Nanobody substitutions at an interface with ribosomal protein S1

The starting design was a 124-residue nanobody (VHH) modelled against 30S ribosomal protein S1 from Gimesia, possibly a single domain of it. All structures and binding changes here were computed predictions, not laboratory measurements.

Target sequence: MLNSGDILAAEVLAVQVFGVFCASDKQEIQVLIPEISWIASFNSCVQFASPGDQLRVKIIHVDAAGGRIAGTIKGMYPDPWESNQFEVGTIFSSKVMRHVDQADRCDGQSGYLVELIPGSYAMLCEQNISLTPGEHCSVIVNAVNRRQHAVRISLVSPNQKAC

Starting nanobody: QVQLQESGGGLVQPGGSLRLSCAASGFTIRDYTTSWVRQAPEKGLEWVSTIDGSGSTIYYKDSVKGRFTVSRDNAKNTLYLQMNSLKPEDAAQYYCARMGSYSEIRGGGGLYLRGQGTQVTVSS

Computed backbone of the complex, before any changes:
Amino acid sequence: MLNSGDILAAEVLAVQVFGVFCASDKQEIQVLIPEISWIASFNSCVQFASPGDQLRVKIIHVDAAGGRIAGTIKGMYPDPWESNQFEVGTIFSSKVMRHVDQADRCDGQSGYLVELIPGSYAMLCEQNISLTPGEHCSVIVNAVNRRQHAVRISLVSPNQKAC
Amino acid sequence: QVQLQESGGGLVQPGGSLRLSCAASGFTIRDYTTSWVRQAPEKGLEWVSTIDGSGSTIYYKDSVKGRFTVSRDNAKNTLYLQMNSLKPEDAAQYYCARMGSYSEIRGGGGLYLRGQGTQVTVSS
């Protein structure tokens, strides 16, 4: 029996602009785009995940009438905006999540999605470098927009070839 | 036959208002999570807002919060988007979208349902 607050490992079955549809032991879970990251870093979930990916999701709501289960990723972690964790000049050892071919934050150029802290994903707009998913790199916060929940970052050492 | 049809777009000045409609047929709109998405010329699709099937949870993209309001008329099987204080960056083709059911996704349909869209143009 599934309850609100349960944390599950789930496999991504489909990715839409507005959400990720995944499954865990035949339970269908929908994670909507605003439930993924405390930082607003992408306009479409295709920049976050691909079919076959494994995610940890927390159950928010079980809609028995529709058979739909709502999940959250960011909701597994405290809201970093309430603790001012994103200030200009802050340096993070960030995990490289994936390459994104056309990132809106990078003016349609490529970038890398990185996790600054658990549940907070930012877009790193670095050209002509190669980062490997799973590695960590040091990034610095250049600008913050609290109303838009946006953070602009760059590599601390942009000439380094490996993070 | 399952369809969505958007309407209500047009030309407005910055600061103006429009109300978009999305008429659903072939399914009951309140049984699905439905979203507004938009596409500017030569850009990808961008999420705008979502209302879940129960109507109890409504989400907005941060840049439209306070300016846009999603609503639903279950008797007319219609989703609405009230857009106030329009800005040039809001100009786009607007689509309403329904996420595919689990069986549709697993059966290879994989795609969400949307209509042909309605154009919103913001210019002086």
């Amino acid at each position: 029996m599934l309850n609100s607050g349960d944390i599950l490992a789930a496999e991504v079955l489909a990715v839409q602009v507005f959400g990720v549809f995944c499954a865990s032991d035949k339970q269908e879970i929908q994670v909507l785009i605003p439930e993924i990251s405390w930082i607003a870093s992408f306009n479409s979930c295709v920049q976050f995940a691909s079919p076959g990916d494994q995610l940890r999701v927390k159950i928010i709501h079980v809609d028995a009438a529709g058979g739909r289960i709502a999940g959250t990723i960011k909701g597994m972690y405290p809201d970093p905006w309430e603790s001012n964790q994103f200030e200009v000049g802050t340096i993070f050892s960030s995990k490289v999540m994936r390459h994104v071919d056309q990132a809106d934050r990078c003016d349609g150029q490529s970038g890398y999605l990185v996790e600054l802290i658990p549940g907070s994903y930012a877009m790193l707009c670095e050209q002509n470098i190669s980062l490997t998913p799973g590695e960590h790199c040091s990034v610095i916060v250049n600008a913050v927009n609290r109303r838009q929940h946006a953070v602009r970052i760059s590599l601390v050492s942009p000439n380094q070839k490996a993070c | 036959q399952v369809q969505l049809q958007e309407s209500g777009g047009g030309l407005v000045q910055p600061g103006g208002s429009l109300r978009l409609s999305c008429a659903a047929s072939g399914f009951t709109i309140r049984d699905y999570t439905t979203s507004w998405v938009r596409q500017a010329p030569e850009k990808g699709l961008e999420w705008v807002s979502t209302i879940d099937g129960s109507g109890s949870t409504i989400y907005y993209k941060d840049s439209v919060k306070g300016r846009f309001t999603v609503s639903r008329d279950n008797a007319k099987n219609t989703l609405y988007l009230q857009m106030n204080s329009l800005k040039p960056e809001d100009a786009a083709q607007y689509y309403c979208a329904r996420m595919g059911s689990y069986s549709e996704i697993r059966g290879g349909g994989g795609l969400y349902l949307r209509g042909q869209g309605t154009q919103v143009t913001v210019s002086s």

Numbering runs sequentially along each chain, with no antibody scheme. The nanobody used its framework as well as its CDR loops. Binder S35, W47, A97, M99 and Y112 surrounded target F18, while framework V37 and L45 lay against target V17. Binder W47 and K61 hydrogen-bonded to target N43, and binder D62 to target H149. CDR2 covered target L32, P34 and E35, and CDR3 reached across the strands carrying target L13, Q16, F21, E28 and Q30. Each mutant was made from, and compared with, the current lead, initially this design.

1. Y32E/S35L/Y59K changed CDR1 and CDR2. Binder Y32 had no stable contact, S35 touched target F18, and Y59 lay against target L32, P34 and E35, hydrogen-bonding to the last. The predicted effect was strongly negative. The new glutamate and lysine formed salt bridges with target R68 and E35, and the leucine still met F18. However, position 59 left target L32 and P34, and the framework lost its V37 contact and W47 backbone hydrogen bond. The charge pairs apparently could not compensate, though no substitution could be blamed individually.

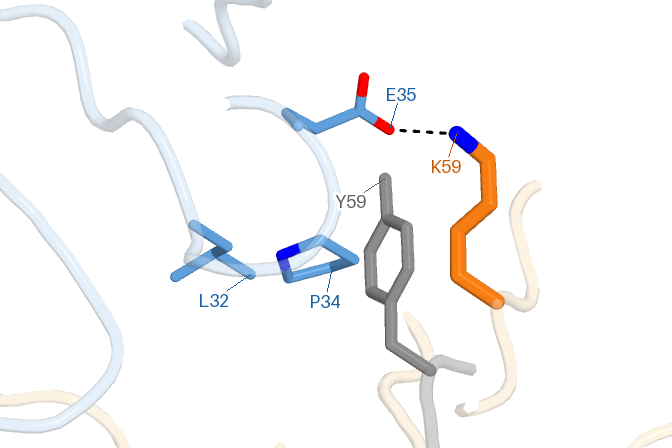
Y59K beside target L32, P34 and E35, with the old side chain gray, the new one orange and target residues blue. Here and below, any dashes link polar atoms that lie close in one sampled model; only those that persist from model to model count as bonds in the text.

2. Y59M altered only the CDR2 tyrosine that had covered target L32, P34 and E35. It was predicted to impair binding severely. Methionine still reached P34 and E35 but lost L32 and the hydrogen bond. A flexible hydrophobic chain was probably a poor stand-in for the broad, rigid ring and its hydroxyl.

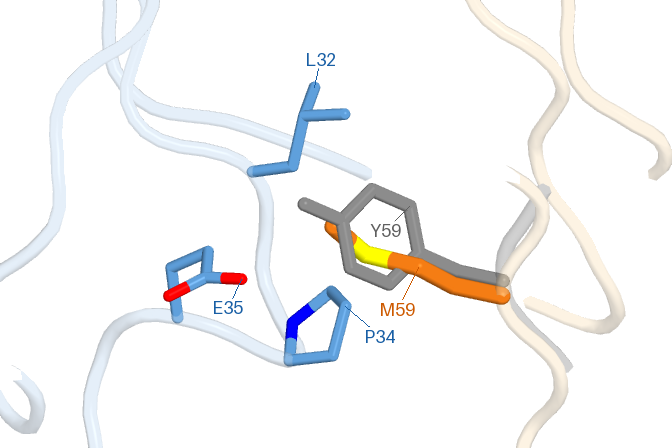
Y59M with target L32, P34 and E35.

3. Y102L replaced a CDR3 ring that touched target L13, F21 and E28. Predicted binding was essentially unchanged, and the starting design remained the current lead. Leucine kept F21 and E28 while giving up L13, suggesting that a medium-sized hydrophobic side chain could do most of this tyrosine's work.

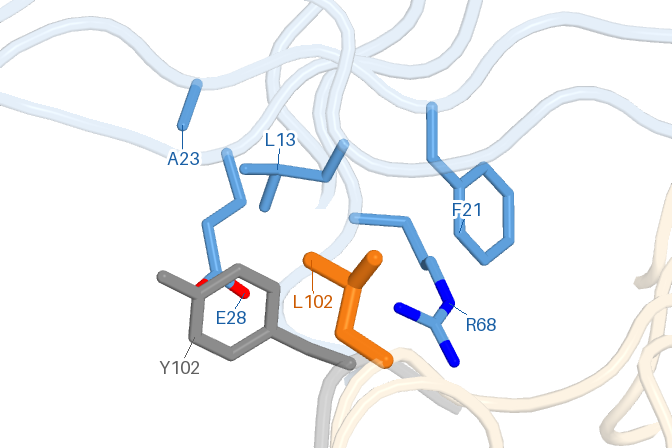
Y102L among target L13, F21, A23, E28 and R68.

4. T33Y/Y102F/R106Y combined one CDR1 and two CDR3 substitutions. Binder T33 had touched target L32, Y102 had met target L13, F21 and E28, and R106 had no consistent partner. The mutant was expected to reduce affinity sharply. Binder Y33 stayed on target L32, F102 kept L13 and E28 but lost F21, and Y106 joined it at L13. The new rings may have disturbed how the loops sat, but the contacts did not clearly explain so large a drop.

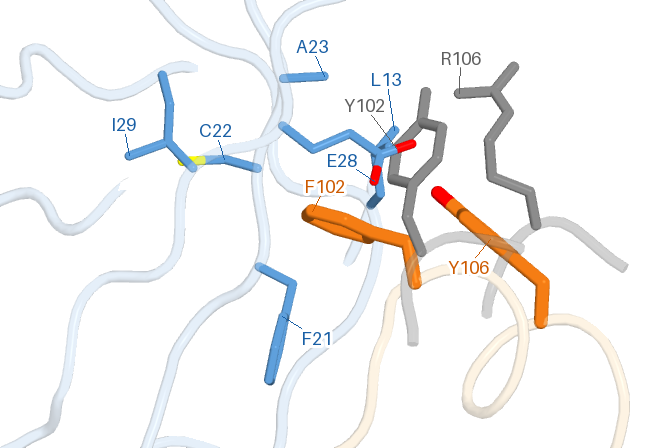
Y102F and R106Y near target L13, F21, E28 and neighbouring residues.

5. T57I made a CDR2 residue with no lasting target contact more hydrophobic. The predicted effect was neutral, and it was not kept. Isoleucine found no partner either, so its extra nonpolar surface presumably went unused.

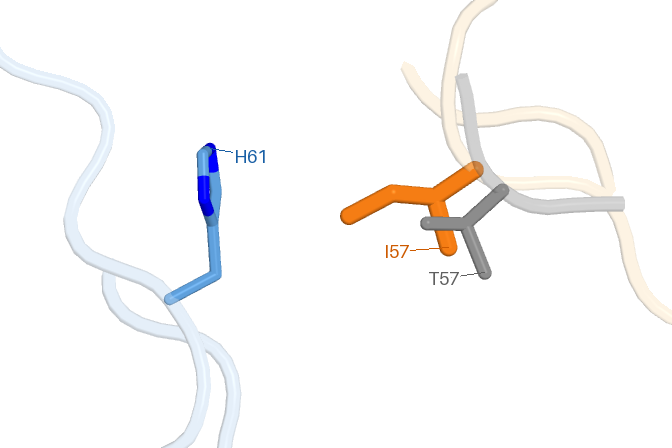
T57I with target H61.

6. Y102F/R106Y/Y112P lay entirely in CDR3. Binder Y102 had contacted target L13, F21 and E28, R106 had been unengaged, and Y112 had rested on target Q16 and F18. This combination was predicted to impair binding. Again F102 lost target F21 and Y106 reached L13, while P112 made no stable contact and binder M99 lost target G19. Uncovering part of F18 was a plausible cost, although the Y102F/R106Y pair shared with mutant 4 could also have contributed.

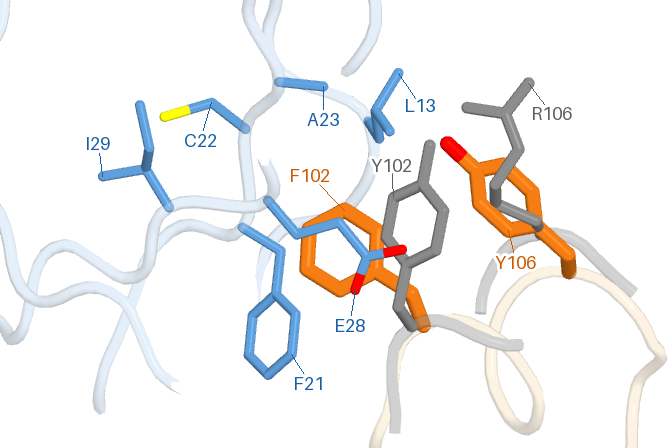
Y102F and R106Y in this mutant, with target residues including L13, F21 and E28.

7. T33L exchanged the CDR1 threonine lying against target L32. Expected affinity stayed about level, leaving the current lead in place. Leucine only grazed target Q30 and L32, and binder M99 lost target G19. The added hydrophobic bulk seemed to find no snug pocket here.

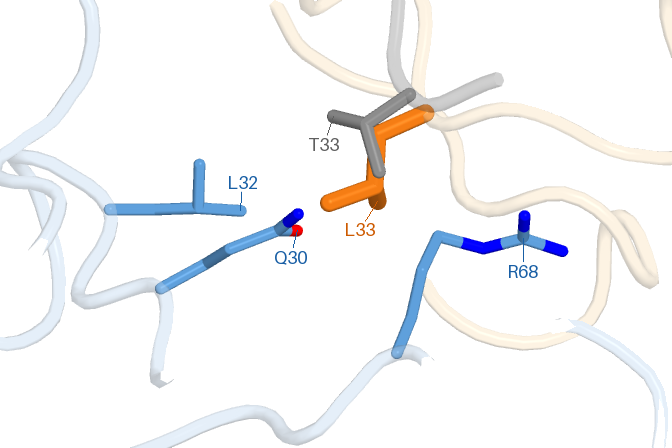
T33L near target Q30, L32 and R68.

8. Y59I/Y102N/Y112V removed three binder tyrosines: Y59 from target L32, P34 and E35, Y102 from target L13, F21 and E28, and Y112 from target Q16 and F18. A large negative effect was predicted. Binder I59 retained only P34, N102 touched E28 and hydrogen-bonded to the target G67 backbone, and V112 kept its predecessor's partners. The framework also lost its V37 contact and the D62 hydrogen bond to target H149. Given mutant 2, removing Y59 was a likely contributor.

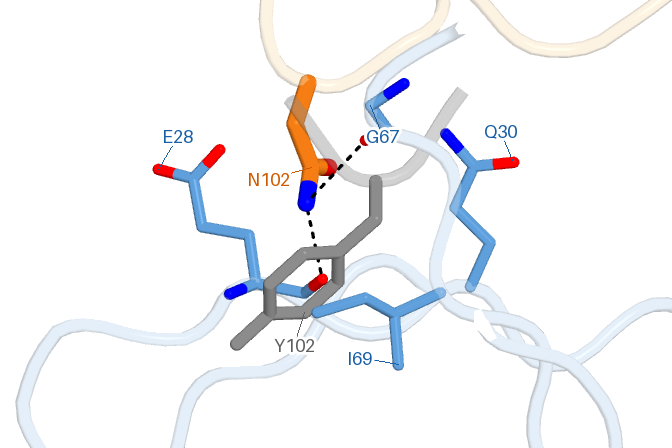
Y102N with target E28, Q30, G67 and I69, the old binder overlaid on the new pose.

9. S35M/T50F/M99T redistributed bulk across the three CDRs. Binder S35 had touched target F18, T50 had touched target L32, and M99 had spanned target Q16, F18, G19, F21 and Q30. Little change in binding was predicted, and the set was not adopted. Binder M35 stayed at F18, F50 spread over target F18, L32, I33 and P34, and T99 kept only F18 and Q30. Binder Y32 gained target R68, while binder T33, V37 and W47 lost packing. Gains and losses may have cancelled.

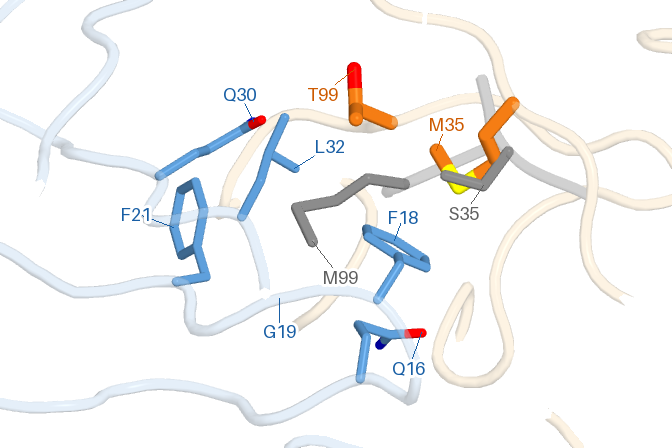
M99T and S35M with target Q16, F18, G19, F21, Q30 and L32.

10. T57Y put an aromatic ring in CDR2, where threonine had no regular target partner. It was predicted to improve binding and became the current lead. The tyrosine lay against target H61, on a strand, although binder T33 lost target L32. Since isoleucine here had neither reached H61 nor helped, the benefit probably came from longer reach and a flat face suited to a histidine ring.

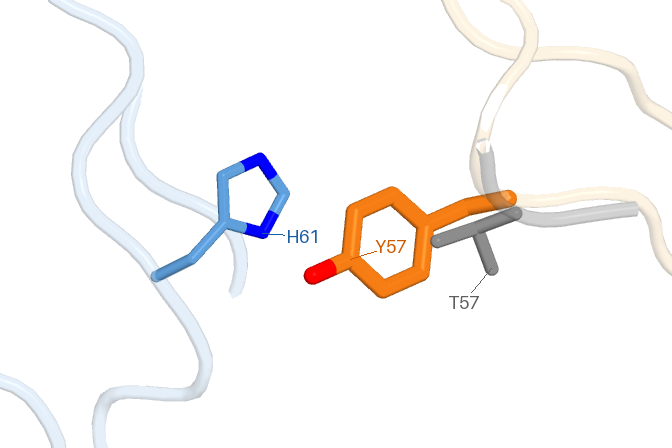
T57Y with target H61.

11. G100P/Y102F/Y112F altered CDR3 on the T57Y background. There, binder G100 had no stable contact, Y102 touched only target E28, and Y112 skimmed target Q16. The predicted effect was positive, and all three substitutions were carried forward. Binder P100 met target F18 and F21, F102 contacted target L13, F21, E28 and I29, and F112 reached F18. Binder R106 gained a salt bridge to target E28, while Y59 lost its packing with target E35 and binder D52 came near the like-charged target D63. Proline may have stiffened the loop and seated it on the hydrophobic strand surface. No substitution was isolated, however, and Y102F had also appeared in two unfavourable combinations.

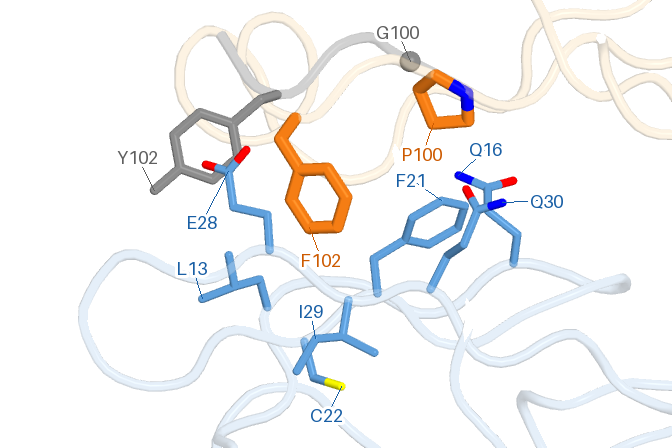
Y102F and G100P with target residues including L13, Q16, F21, E28 and I29.

12. D31F replaced a CDR1 aspartate that had no persistent contact in the current lead. No appreciable change in affinity was expected, so aspartate stayed. The ring merely brushed target A65 and G66, a loop that probably offered too little surface to bury it.

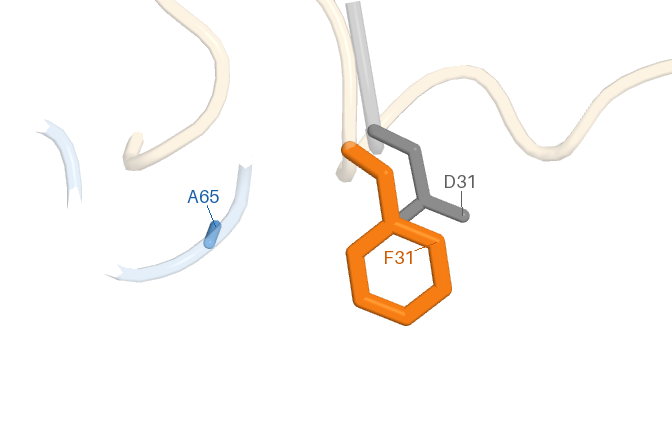
D31F beside target A65.

13. T50D introduced a charge at the CDR2 position touching target L32. Its predicted effect was negligible, and it was not retained. Aspartate kept that contact, binder T33 gained target L32 and a hydrogen bond to Q30, and binder Y59 hydrogen-bonded to target E35. The close approach of binder D52 to target D63 disappeared, but so did the R106 salt bridge and the F102 contact with target I29. These shifts may have offset one another.

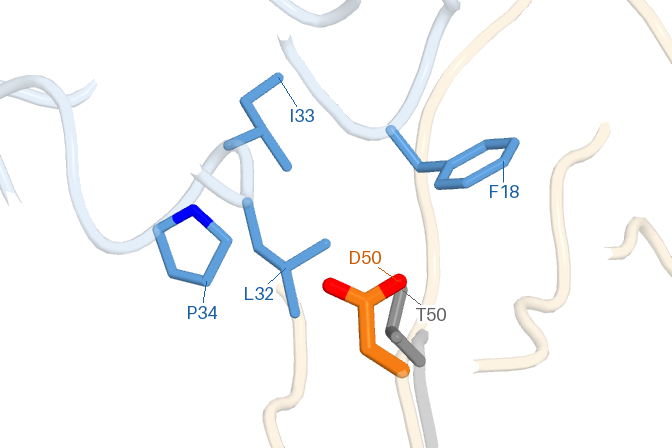
T50D with target F18, L32, I33 and P34.

14. D31S put a small, uncharged residue in place of the unengaged CDR1 aspartate. Modelled binding held steady, and the current lead stood. Serine made no stable contact either. Together with D31F, this suggested that the side chain at position 31 mattered little.

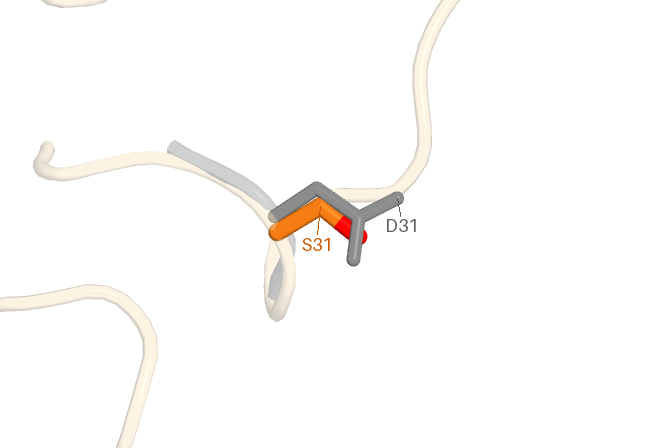
D31S, with no target residue near enough to draw.

15. Y57I removed the CDR2 ring resting on target H61. Predicted affinity was about the same, and tyrosine stayed in the current lead. Isoleucine lost H61, but binder Y59 gained a hydrogen bond to target E35, and binder D52 no longer sat close to target D63. Those changes may have compensated, or the H61 contact may have mattered less once CDR3 had changed.

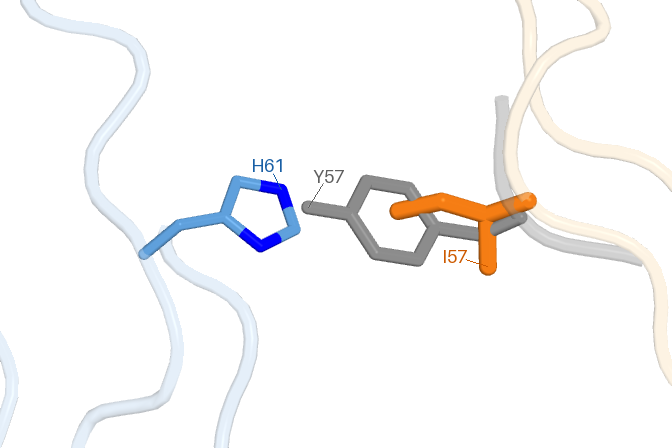
Y57I with target H61.

16. M99S shortened a CDR3 side chain that then touched target F18, F21, Q30 and L32. The substitution was expected to enhance affinity and joined the current lead. Serine retained F18 and F21, while binder T33 gained a hydrogen bond to target Q30 and binder I105 reached target L13. Removing bulk may have freed Q30 for a polar partner and let CDR3 settle. The similarly small threonine in mutant 9 had brought no net gain, but it came with two larger neighbours and a different CDR3.

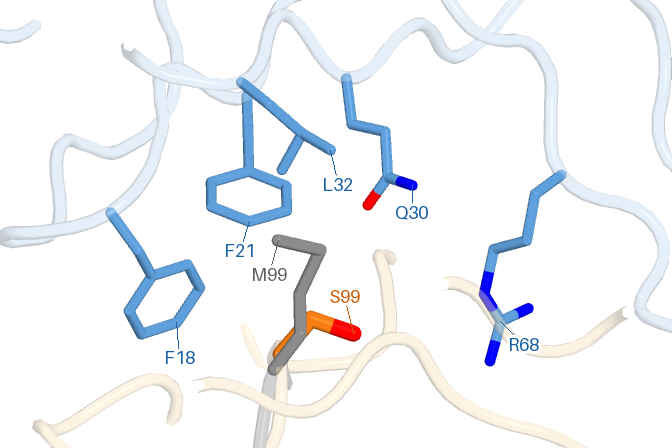
M99S among target F18, F21, Q30, L32 and R68.

17. L111H changed a CDR3 leucine in marginal contact with target Q16. It was predicted to leave binding much as it was and was not taken up. Histidine met Q16 just as lightly, so the position was probably too peripheral for this swap to matter.

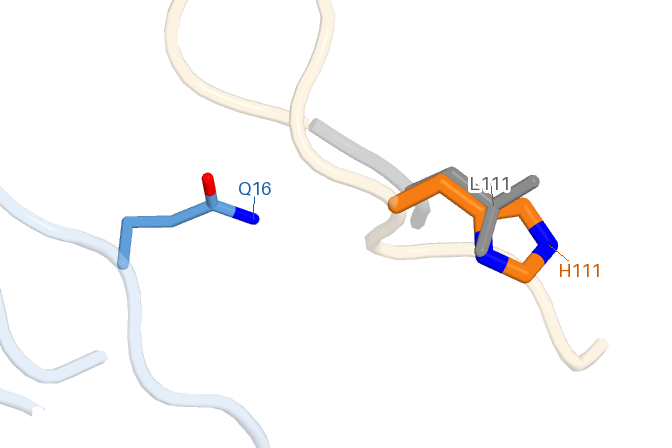
L111H beside target Q16.

The best design overall was mutant 16, carrying T57Y/M99S/G100P/Y102F/Y112F. Together, these substitutions were predicted to improve binding greatly over the start, and the interface was modelled with confidence.

Final nanobody: QVQLQESGGGLVQPGGSLRLSCAASGFTIRDYTTSWVRQAPEKGLEWVSTIDGSGSYIYYKDSVKGRFTVSRDNAKNTLYLQMNSLKPEDAAQYYCARSPSFSEIRGGGGLFLRGQGTQVTVSS

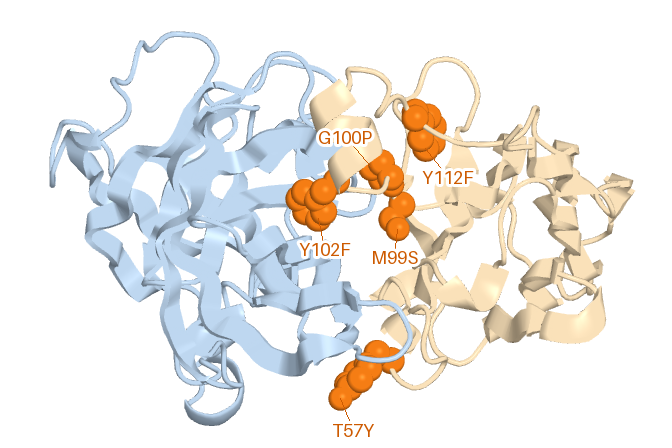
The final complex, with the target pale blue, the binder pale orange and side chains that differ from the start as orange spheres.

For this target, the predictions favoured broad coverage of the hydrophobic surface around target V17, F18, F21, L32 and P34. Framework V37, L45 and W47 supplied nonpolar packing, supported by hydrogen bonds from binder W47, K61 and D62, though none of these positions was varied. In CDR2, the predictions favoured keeping tyrosine at 59 over target L32 and P34, contacts that persisted in the final model when its E35 hydrogen bond did not. A tyrosine at binder 57 reaching target H61 helped initially but was later replaceable.

In CDR3, the favoured arrangement was a small serine at 99 with proline at 100 and phenylalanines at 102 and 112. The last three were supported only as a set, and F112 had no steady contact in the final model. Binder P100, F102 and I105 covered the strands around target F21, while binder R106 paired with target E28 and binder T33 hydrogen-bonded to target Q30.

The predictions argued against nonaromatic replacements for binder Y59, even in a mutant that gained salt bridges, and less directly against R106Y, T33Y and Y112P, which appeared only in unfavourable combinations. The substitutions tried at binder 31, 50 and 111 offered no predicted gain.